A glutamate sits at the rim of a methionine-rich, largely helical surface on the target, a DUF2507 domain-containing protein from Gracilibacillus. The binder facing it is an 85-residue minibinder. Every structure and outcome here is a computed prediction, and none has been measured.

Target sequence: MGQKQTNVATILANLHSTNSGYDVLRYFCLPDMLGKEADMVLYMMGKNLARQSECATTQEIQEFFRHTGWGELLLTTEKRKGYQFILEGEVVQARIETIQAIEFYLESGFLAESLTMIDNNQYECFVDLKQDHAKLEVITSS

Starting binder: GRPLTKLLRQHAASEGVEEIHAEAKQRVQDFIAALEEFLEENKGNDAVAEEKEAARMAVGFSKQAVDVIEDLEEVYRAYEREMNQ

Structure prediction before any mutation:
């Protein structure tokens, strides 16, 4: 009884269940509506979201991925000129196996822009799809 | 190469990019309108509460996509003006 409002942390902790409506909207309907511009629009939406979220560390980026239901983000390599991550987990595997033209442009735009802000160095992010996970390659754009 | 850089060059040099942006925007706006109609038709119907919440989220997400498309239209027009003097 002492806590009458639902705080943001509590909401985020309870929102990581996968929702098939979200998956249909995010990974099927939205790309289909956007057509030829889907890749660019989604990537730019991800960058805009990163600017609003202002993650300050890679750990905060990983927490954001987990709480939004994007999946488990694992940092595997950190170099002077970039990063390599793996996007994995049951929801990621299910999306890859179920959605014929699966893509992760929203997520990769978010990752690229978040790291750009953290490091003050321009990055772009490329996706290499595997059978049950995605490799996210972050490289300097210059 | 850098695939995104290639896409940006193709984007800036493509014929019909204005029509592509307009078509995408119209399709998303039509989707938003359908969602808003669903929400209005079910305003007092608590039996579809989860669907209404999903629709509100979809409207918000879709409006962000429209905003990005409009930003791209503005950037393209500015770029084209500069290149054409």
């Amino acid at each position: 009884m002492g806590q009458k409002q639902t705080n943001v942390a509590t909401i985020l902790a309870n929102l990581h269940s996968t929702n098939s409506g979200y998956d249909v909207l995010r990974y099927f309907c939205l790309p289909d509506m956007l057509g030829k511009e889907a890749d660019m629009v989604l990537y730019m939406m991800g960058k805009n979201l990163a600017r609003q979220s202002e993650c300050a560390t890679t750990q905060e980026i990983q927490e954001f991925f987990r709480h939004t239901g994007w999946g488990e983000l694992l940092l595997t390599t950190e170099k002077r000129k970039g990063y390599q991550f793996i996007l994995e987990g049951e929801v990621v595997q299910a999306r890859i196996e179920t959605i014929q033209a699966i893509e992760f442009y929203l997520e990769s735009g978010f990752l690229a822009e978040s790291l750009t802000m953290i490091d003050n160095n321009q990055y772009e992010c490329f996706v290499d799809l595997k059978q049950d996970h995605a490799k996210l390659e972050v490289i300097t754009s210059s | 190469g850098r695939p995104l850089t290639k896409l940006l060059r193709q984007h800036a040099a493509s014929e019909g990019v204005e029509e592509i942006h307009a078509e995408a925007k119209q399709r998303v706006q039509d989707f938003i309108a359908a969602l808003e109609e669903f929400l209005e038709e079910n305003k007092g119907n608590d039996a579809v509460a989860e669907e209404k919440e999903a629709a509100r989220m979809a409207v918000g997400f879709s409006k962000q996509a429209v905003d990005v498309i409009e930003d791209l239209e503005e950037v393209y027009r500015a770029y084209e003006r500069e290149m054409n003097q």

That glutamate is target E37. Binder H11 hydrogen bonds to it from helix 1, while I20 and H21 rest against it from helix 2. Further along helix 2, A24 meets target L34, and F31 meets target L25 and M33. Helix 3 sets F61 among target L25, R26, L30, M45 and L106, and V68 against target V41, M44 and M45. Substitutions are always in the binder, and each variant is compared with the reference, the best design so far.

Introducing R27A is predicted to lower binding to the target. The helix 2 arginine only grazes target D32 and M33, and the alanine variant cannot be placed with confidence. Losing a positive charge near the acidic D32 is a possible cause.

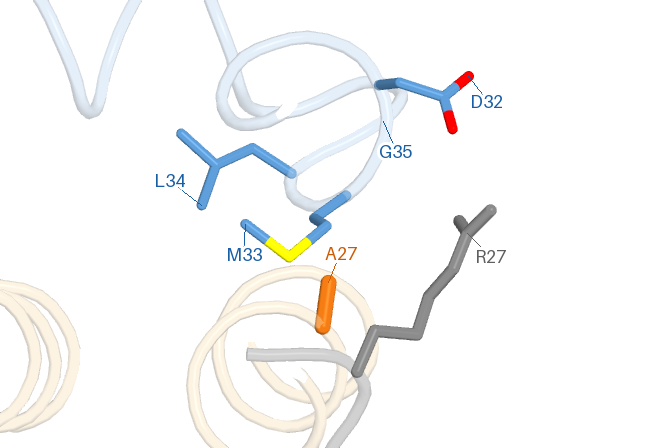
R27A is laid onto the earlier design's pose, with the old side chain gray, the new one orange and target D32, M33, L34 and G35 blue. In every panel, a dashed line is a polar contact in that particular model; the text follows the consensus of the predictions, so the two can differ.

With R2N+A24M, the binder is expected to grip the target worse. Loop residue R2 brushes target F126, and A24 lies against target L34. The variant has no reliable pose. Methionine may crowd a space suited to alanine, but the two substitutions cannot be judged separately.

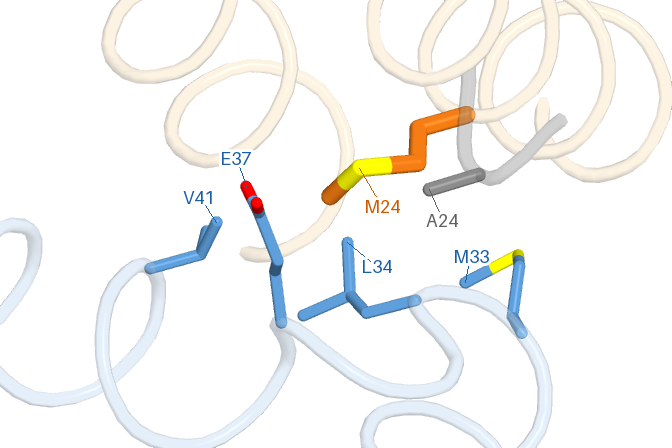
A24M is shown with target M33, L34, E37 and V41.

Swap in I20T and the design ends up a weaker binder in the model. Isoleucine leans on target K36 and E37, and threonine offers less hydrocarbon to cover their side-chain stems. That explanation is tentative, since the variant's placement is uncertain.

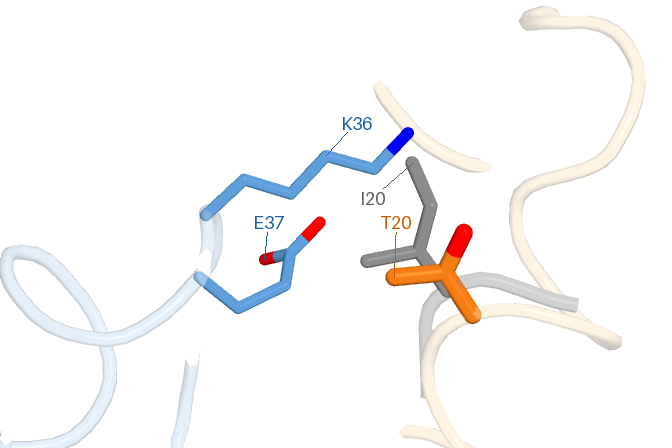
I20T is shown with target K36 and E37.

The R27Y variant loses predicted affinity. A neutral, rigid ring replaces the flexible cation beside target D32 and M33, and no dependable pose emerges. Taken with the alanine result, this suggests that bulk alone cannot stand in for arginine.

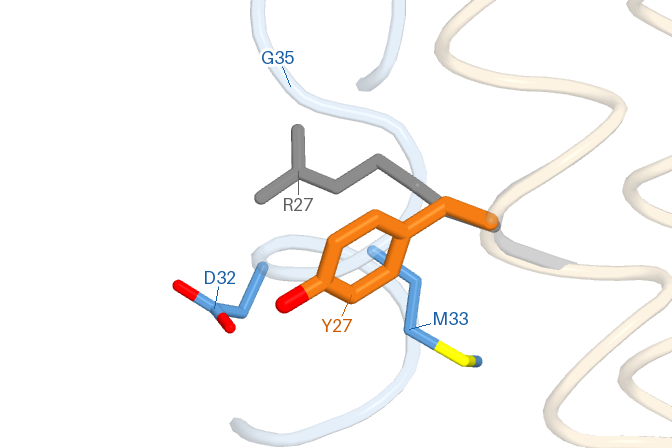
R27Y is laid onto the earlier design's pose beside target D32, M33 and G35.

Introducing I20N+H21L raises predicted binding greatly. N20 keeps the contacts with target K36 and E37 and adds a hydrogen bond to E37, while L21 rests on that glutamate as histidine did. Binder V17 now also reaches E37, and binder R27 settles against target M33. An amide donor suits a carboxylate, and leucine may cover its stem, though neither substitution is tested alone. This variant replaces the start as the reference.

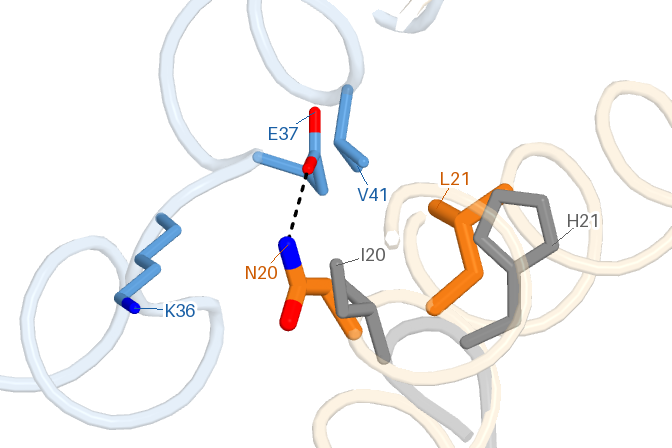
I20N+H21L is shown with target K36, E37 and V41.

With H11T+V68F, the modelled grip is far worse, and the binder has no trustworthy placement. In the reference, H11 bonds to target E37 and touches M40, while V68 fits against target V41, M44 and M45. Threonine may be too short for the first role, phenylalanine too large for the second, or both.

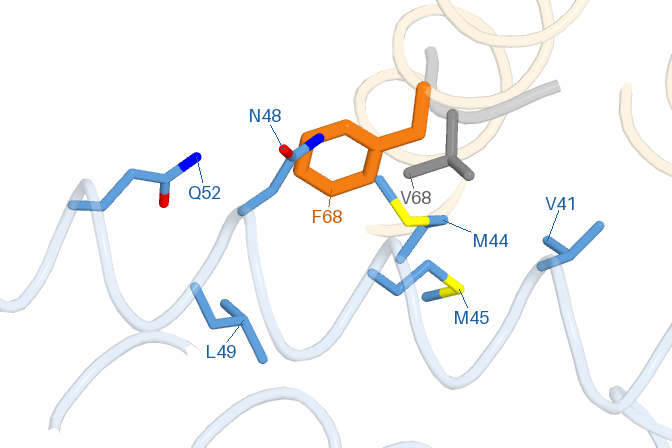
V68F is laid onto the earlier design's pose near target V41, M44, M45 and N48.

Swap in N20Y and the prediction is a much weaker binder. The small amide that bonds to target E37 and lies against K36 gives way to a large ring. The new pose is unresolved, but tyrosine probably cannot present its hydroxyl at the same distance.

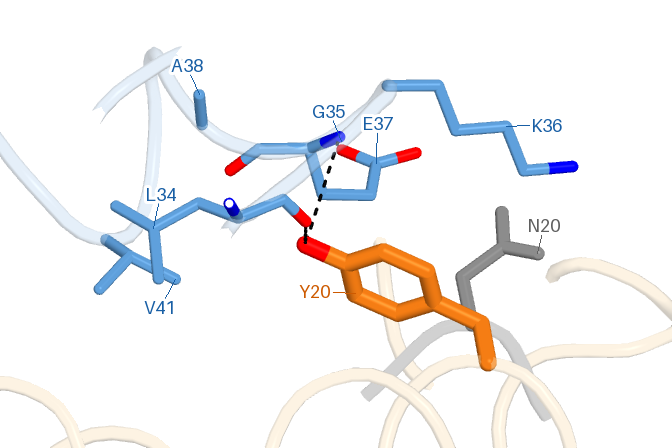
N20Y is shown with target L34, G35, K36, E37, A38 and V41.

The G16N variant keeps about the same predicted affinity. Neither glycine nor asparagine makes a lasting target contact from this loop position, which plausibly explains the tolerance. The substitution is not carried forward.

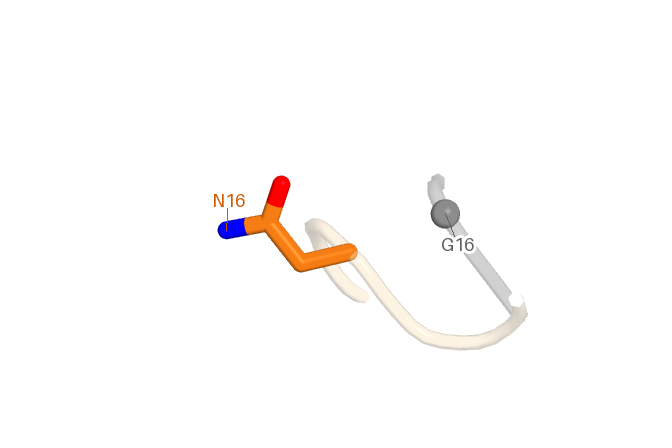
G16N is shown with no target residue near enough to draw.

Introducing V17L is expected to leave binding intact. Both side chains touch target E37 from helix 2, and binder L7 picks up a contact with target M40. The extra carbon seems to fit without adding much, so the reference keeps valine.

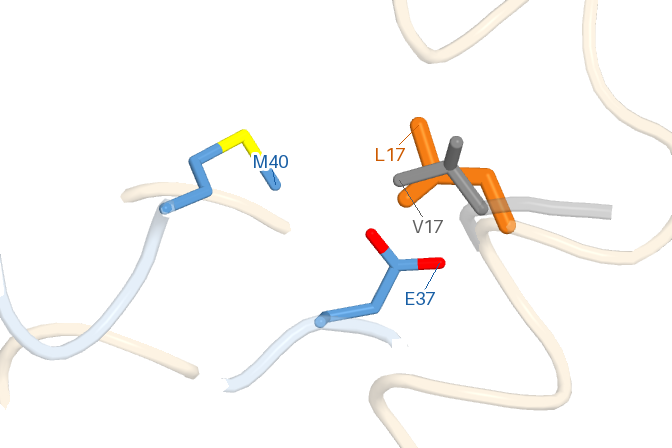
V17L is shown with target E37 and M40.

With R27W, the binder is predicted to grip far worse. Tryptophan still lies against target M33 but lacks arginine's hydrogen bond to that residue's backbone, and binder F61 loses touch with target Y22. As with tyrosine, a neutral ring appears a poor replacement for a flexible, charged chain.

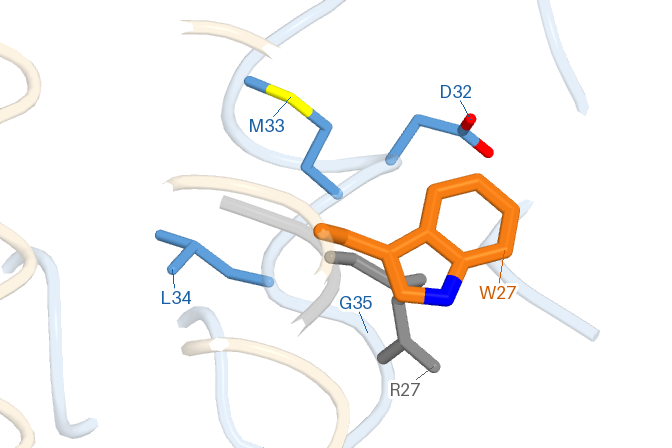
R27W is shown with target D32, M33, L34 and G35.

Swap in F31I and computed binding ends up much weaker. Phenylalanine spans target L25 and M33, whereas isoleucine reaches only M33. Binder F61 also loses target Y22 and L25, binder R27 loses its packing against M33, and binder R2 comes near the like-charged target R51. The ring's reach likely helps seat the surrounding interface.

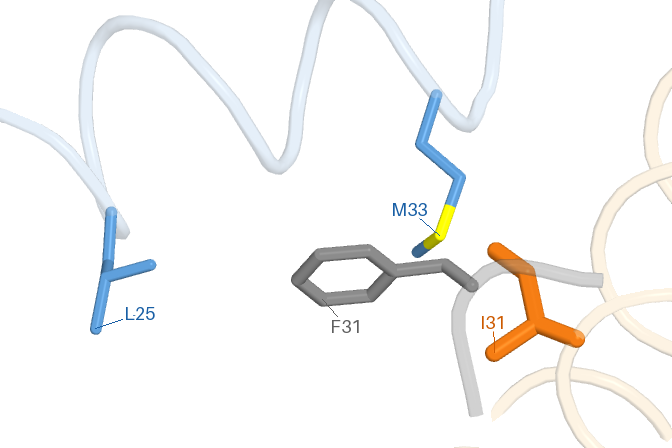
F31I is shown with target L25 and M33.

The V68A variant gains predicted affinity. Alanine gives up target V41 but stays against M44 and M45. Elsewhere, binder T5 forms a hydrogen bond to target E124, and binder L7 meets target M40 and E124. A smaller side chain may let helix 3 settle more comfortably on the methionines, a reading consistent with the variant containing V68F. V68A joins I20N+H21L in the reference.

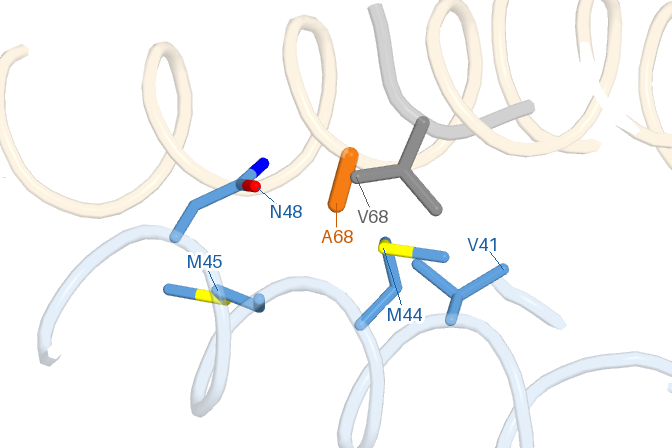
V68A is shown with target V41, M44, M45 and N48.

Introducing F61M leaves modelled binding about level. Methionine retains target Y22, L25, R26 and L30 but gives up L12, L15, M45 and L106. Some neighbouring contacts fade too, while binder F31 gains target I11, and binder L35 and F38 gain target L12. These changes may offset one another, and F61 stays.

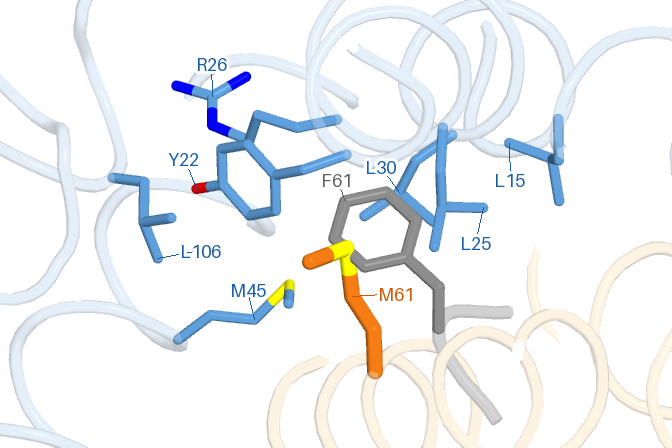
F61M is shown with target L15, Y22, L25, R26, L30, M45 and L106.

With V28Y, the expected grip is far worse. Valine on helix 2 only skims target L30, M33 and L34, while tyrosine presses on all of them and hydrogen bonds to the L30 backbone. However, the pose shifts. Binder L4 gains target Y43, but binder T5 and L7 leave target E124, and binder F31 leaves target L25. The ring seems to win local contacts at the expense of the wider fit.

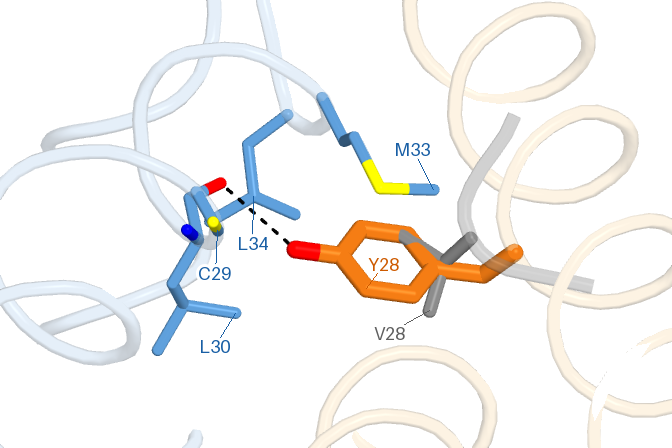
V28Y is shown with target C29, L30, M33 and L34.

Swap in A58L+I69V and the design is predicted to bind more weakly. On helix 3, L58 makes fuller contact with target L25 than alanine does, while V69 keeps target V41 but loses L34. Binder F31 also loses L25, amid other contact changes. Leucine may displace that ring, or valine may leave a gap; the pair does not reveal which.

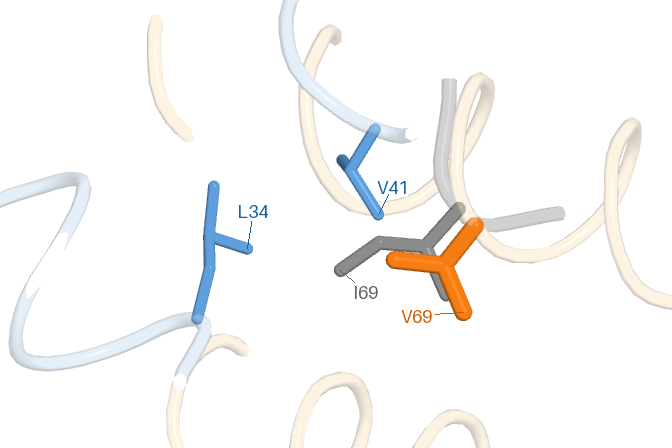
I69V is shown with target L34 and V41.

The L8E variant gains affinity in the model. Leucine on helix 1 rests on target M44, which glutamate scarcely reaches. The bond from binder T5 to target E124 disappears, as does the contact between binder N20 and target K36. These contacts do not explain the gain. L8E is carried into the reference.

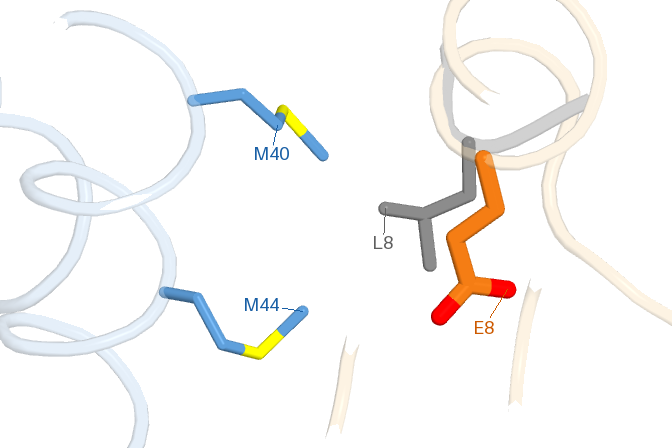
L8E is shown with target M40 and M44.

Introducing F61M into this reference is predicted to leave binding intact. Methionine holds target Y22, L25, R26, L30 and M45 but misses L106, and binder A65 loses target L30. A flexible hydrophobic chain apparently fills this pocket about as well as the ring. The reference is unchanged.

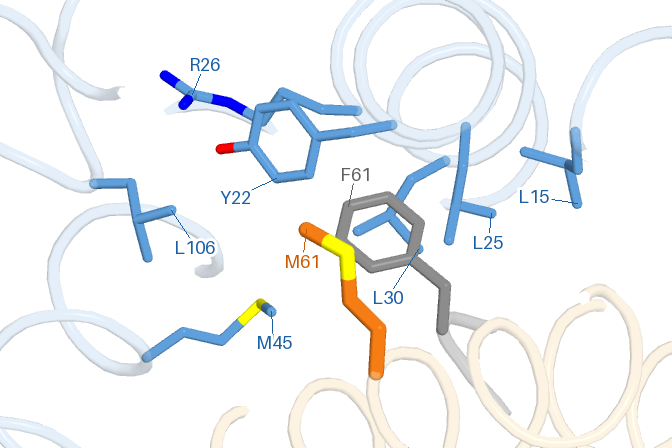
F61M is shown among target L15, Y22, L25, R26, L30, M45 and L106.

With R27K+Q64M, the computed grip is about the same. Lysine stays against target M33 without the backbone hydrogen bond, and position 64 on helix 3 trades a faint contact with target M45 for packing against L49. Positive charge may matter more than the bond at position 27, although M64 could be masking a loss. Neither substitution is kept.

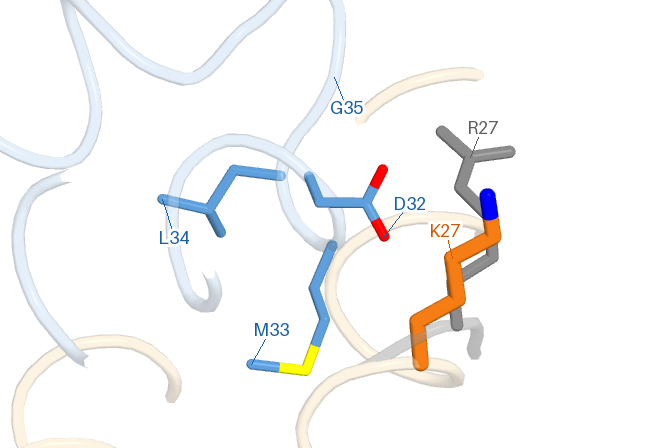
R27K is shown with target D32, M33, L34 and G35.

The best design overall carries L8E+I20N+H21L+V68A. It is predicted to bind far better than the start, and its interface is modelled with confidence.

Final binder: GRPLTKLERQHAASEGVEENLAEAKQRVQDFIAALEEFLEENKGNDAVAEEKEAARMAVGFSKQAVDAIEDLEEVYRAYEREMNQ

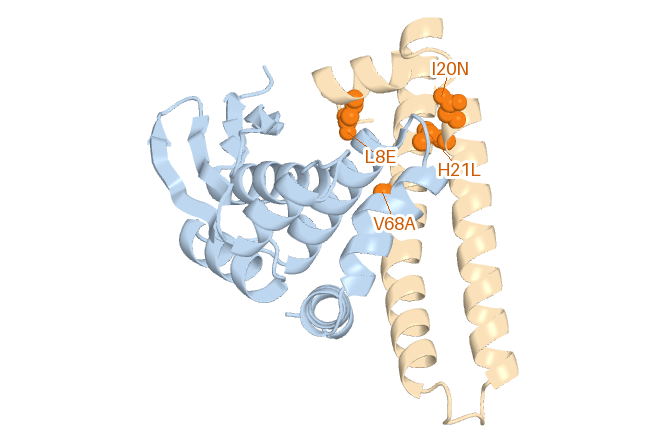
The whole final complex has the target in pale blue, the binder in pale orange and the side chains that differ from the start as orange spheres.

The predictions favor a binder that surrounds target E37 with hydrogen bonds and modest packing, supplied here by H11, N20 and L21, the latter two supported only as a pair. Across the hydrophobic patch, they favor phenylalanine at binder position 31 to span target L25 and M33, and phenylalanine or methionine at 61. Binder position 27 appears to need a long, positive side chain near target D32 and M33. Alanine suits binder position 68 against target M44 and M45, with binder I69 and L72 covering the adjacent nonpolar surface and D71 bonding to target N48. Glutamate is preferred to leucine at binder position 8, for unclear reasons.

On the binder, the predictions argue against aromatic rings at 20, 27 and 28, threonine at 20, alanine at 27 and isoleucine at 31. Added bulk at 24, 58 and 68 also deserves caution, though each is tested only alongside another substitution. Extra local contact is a poor guide on this surface, so check whether a larger side chain leaves the rest of the modelled interface in place.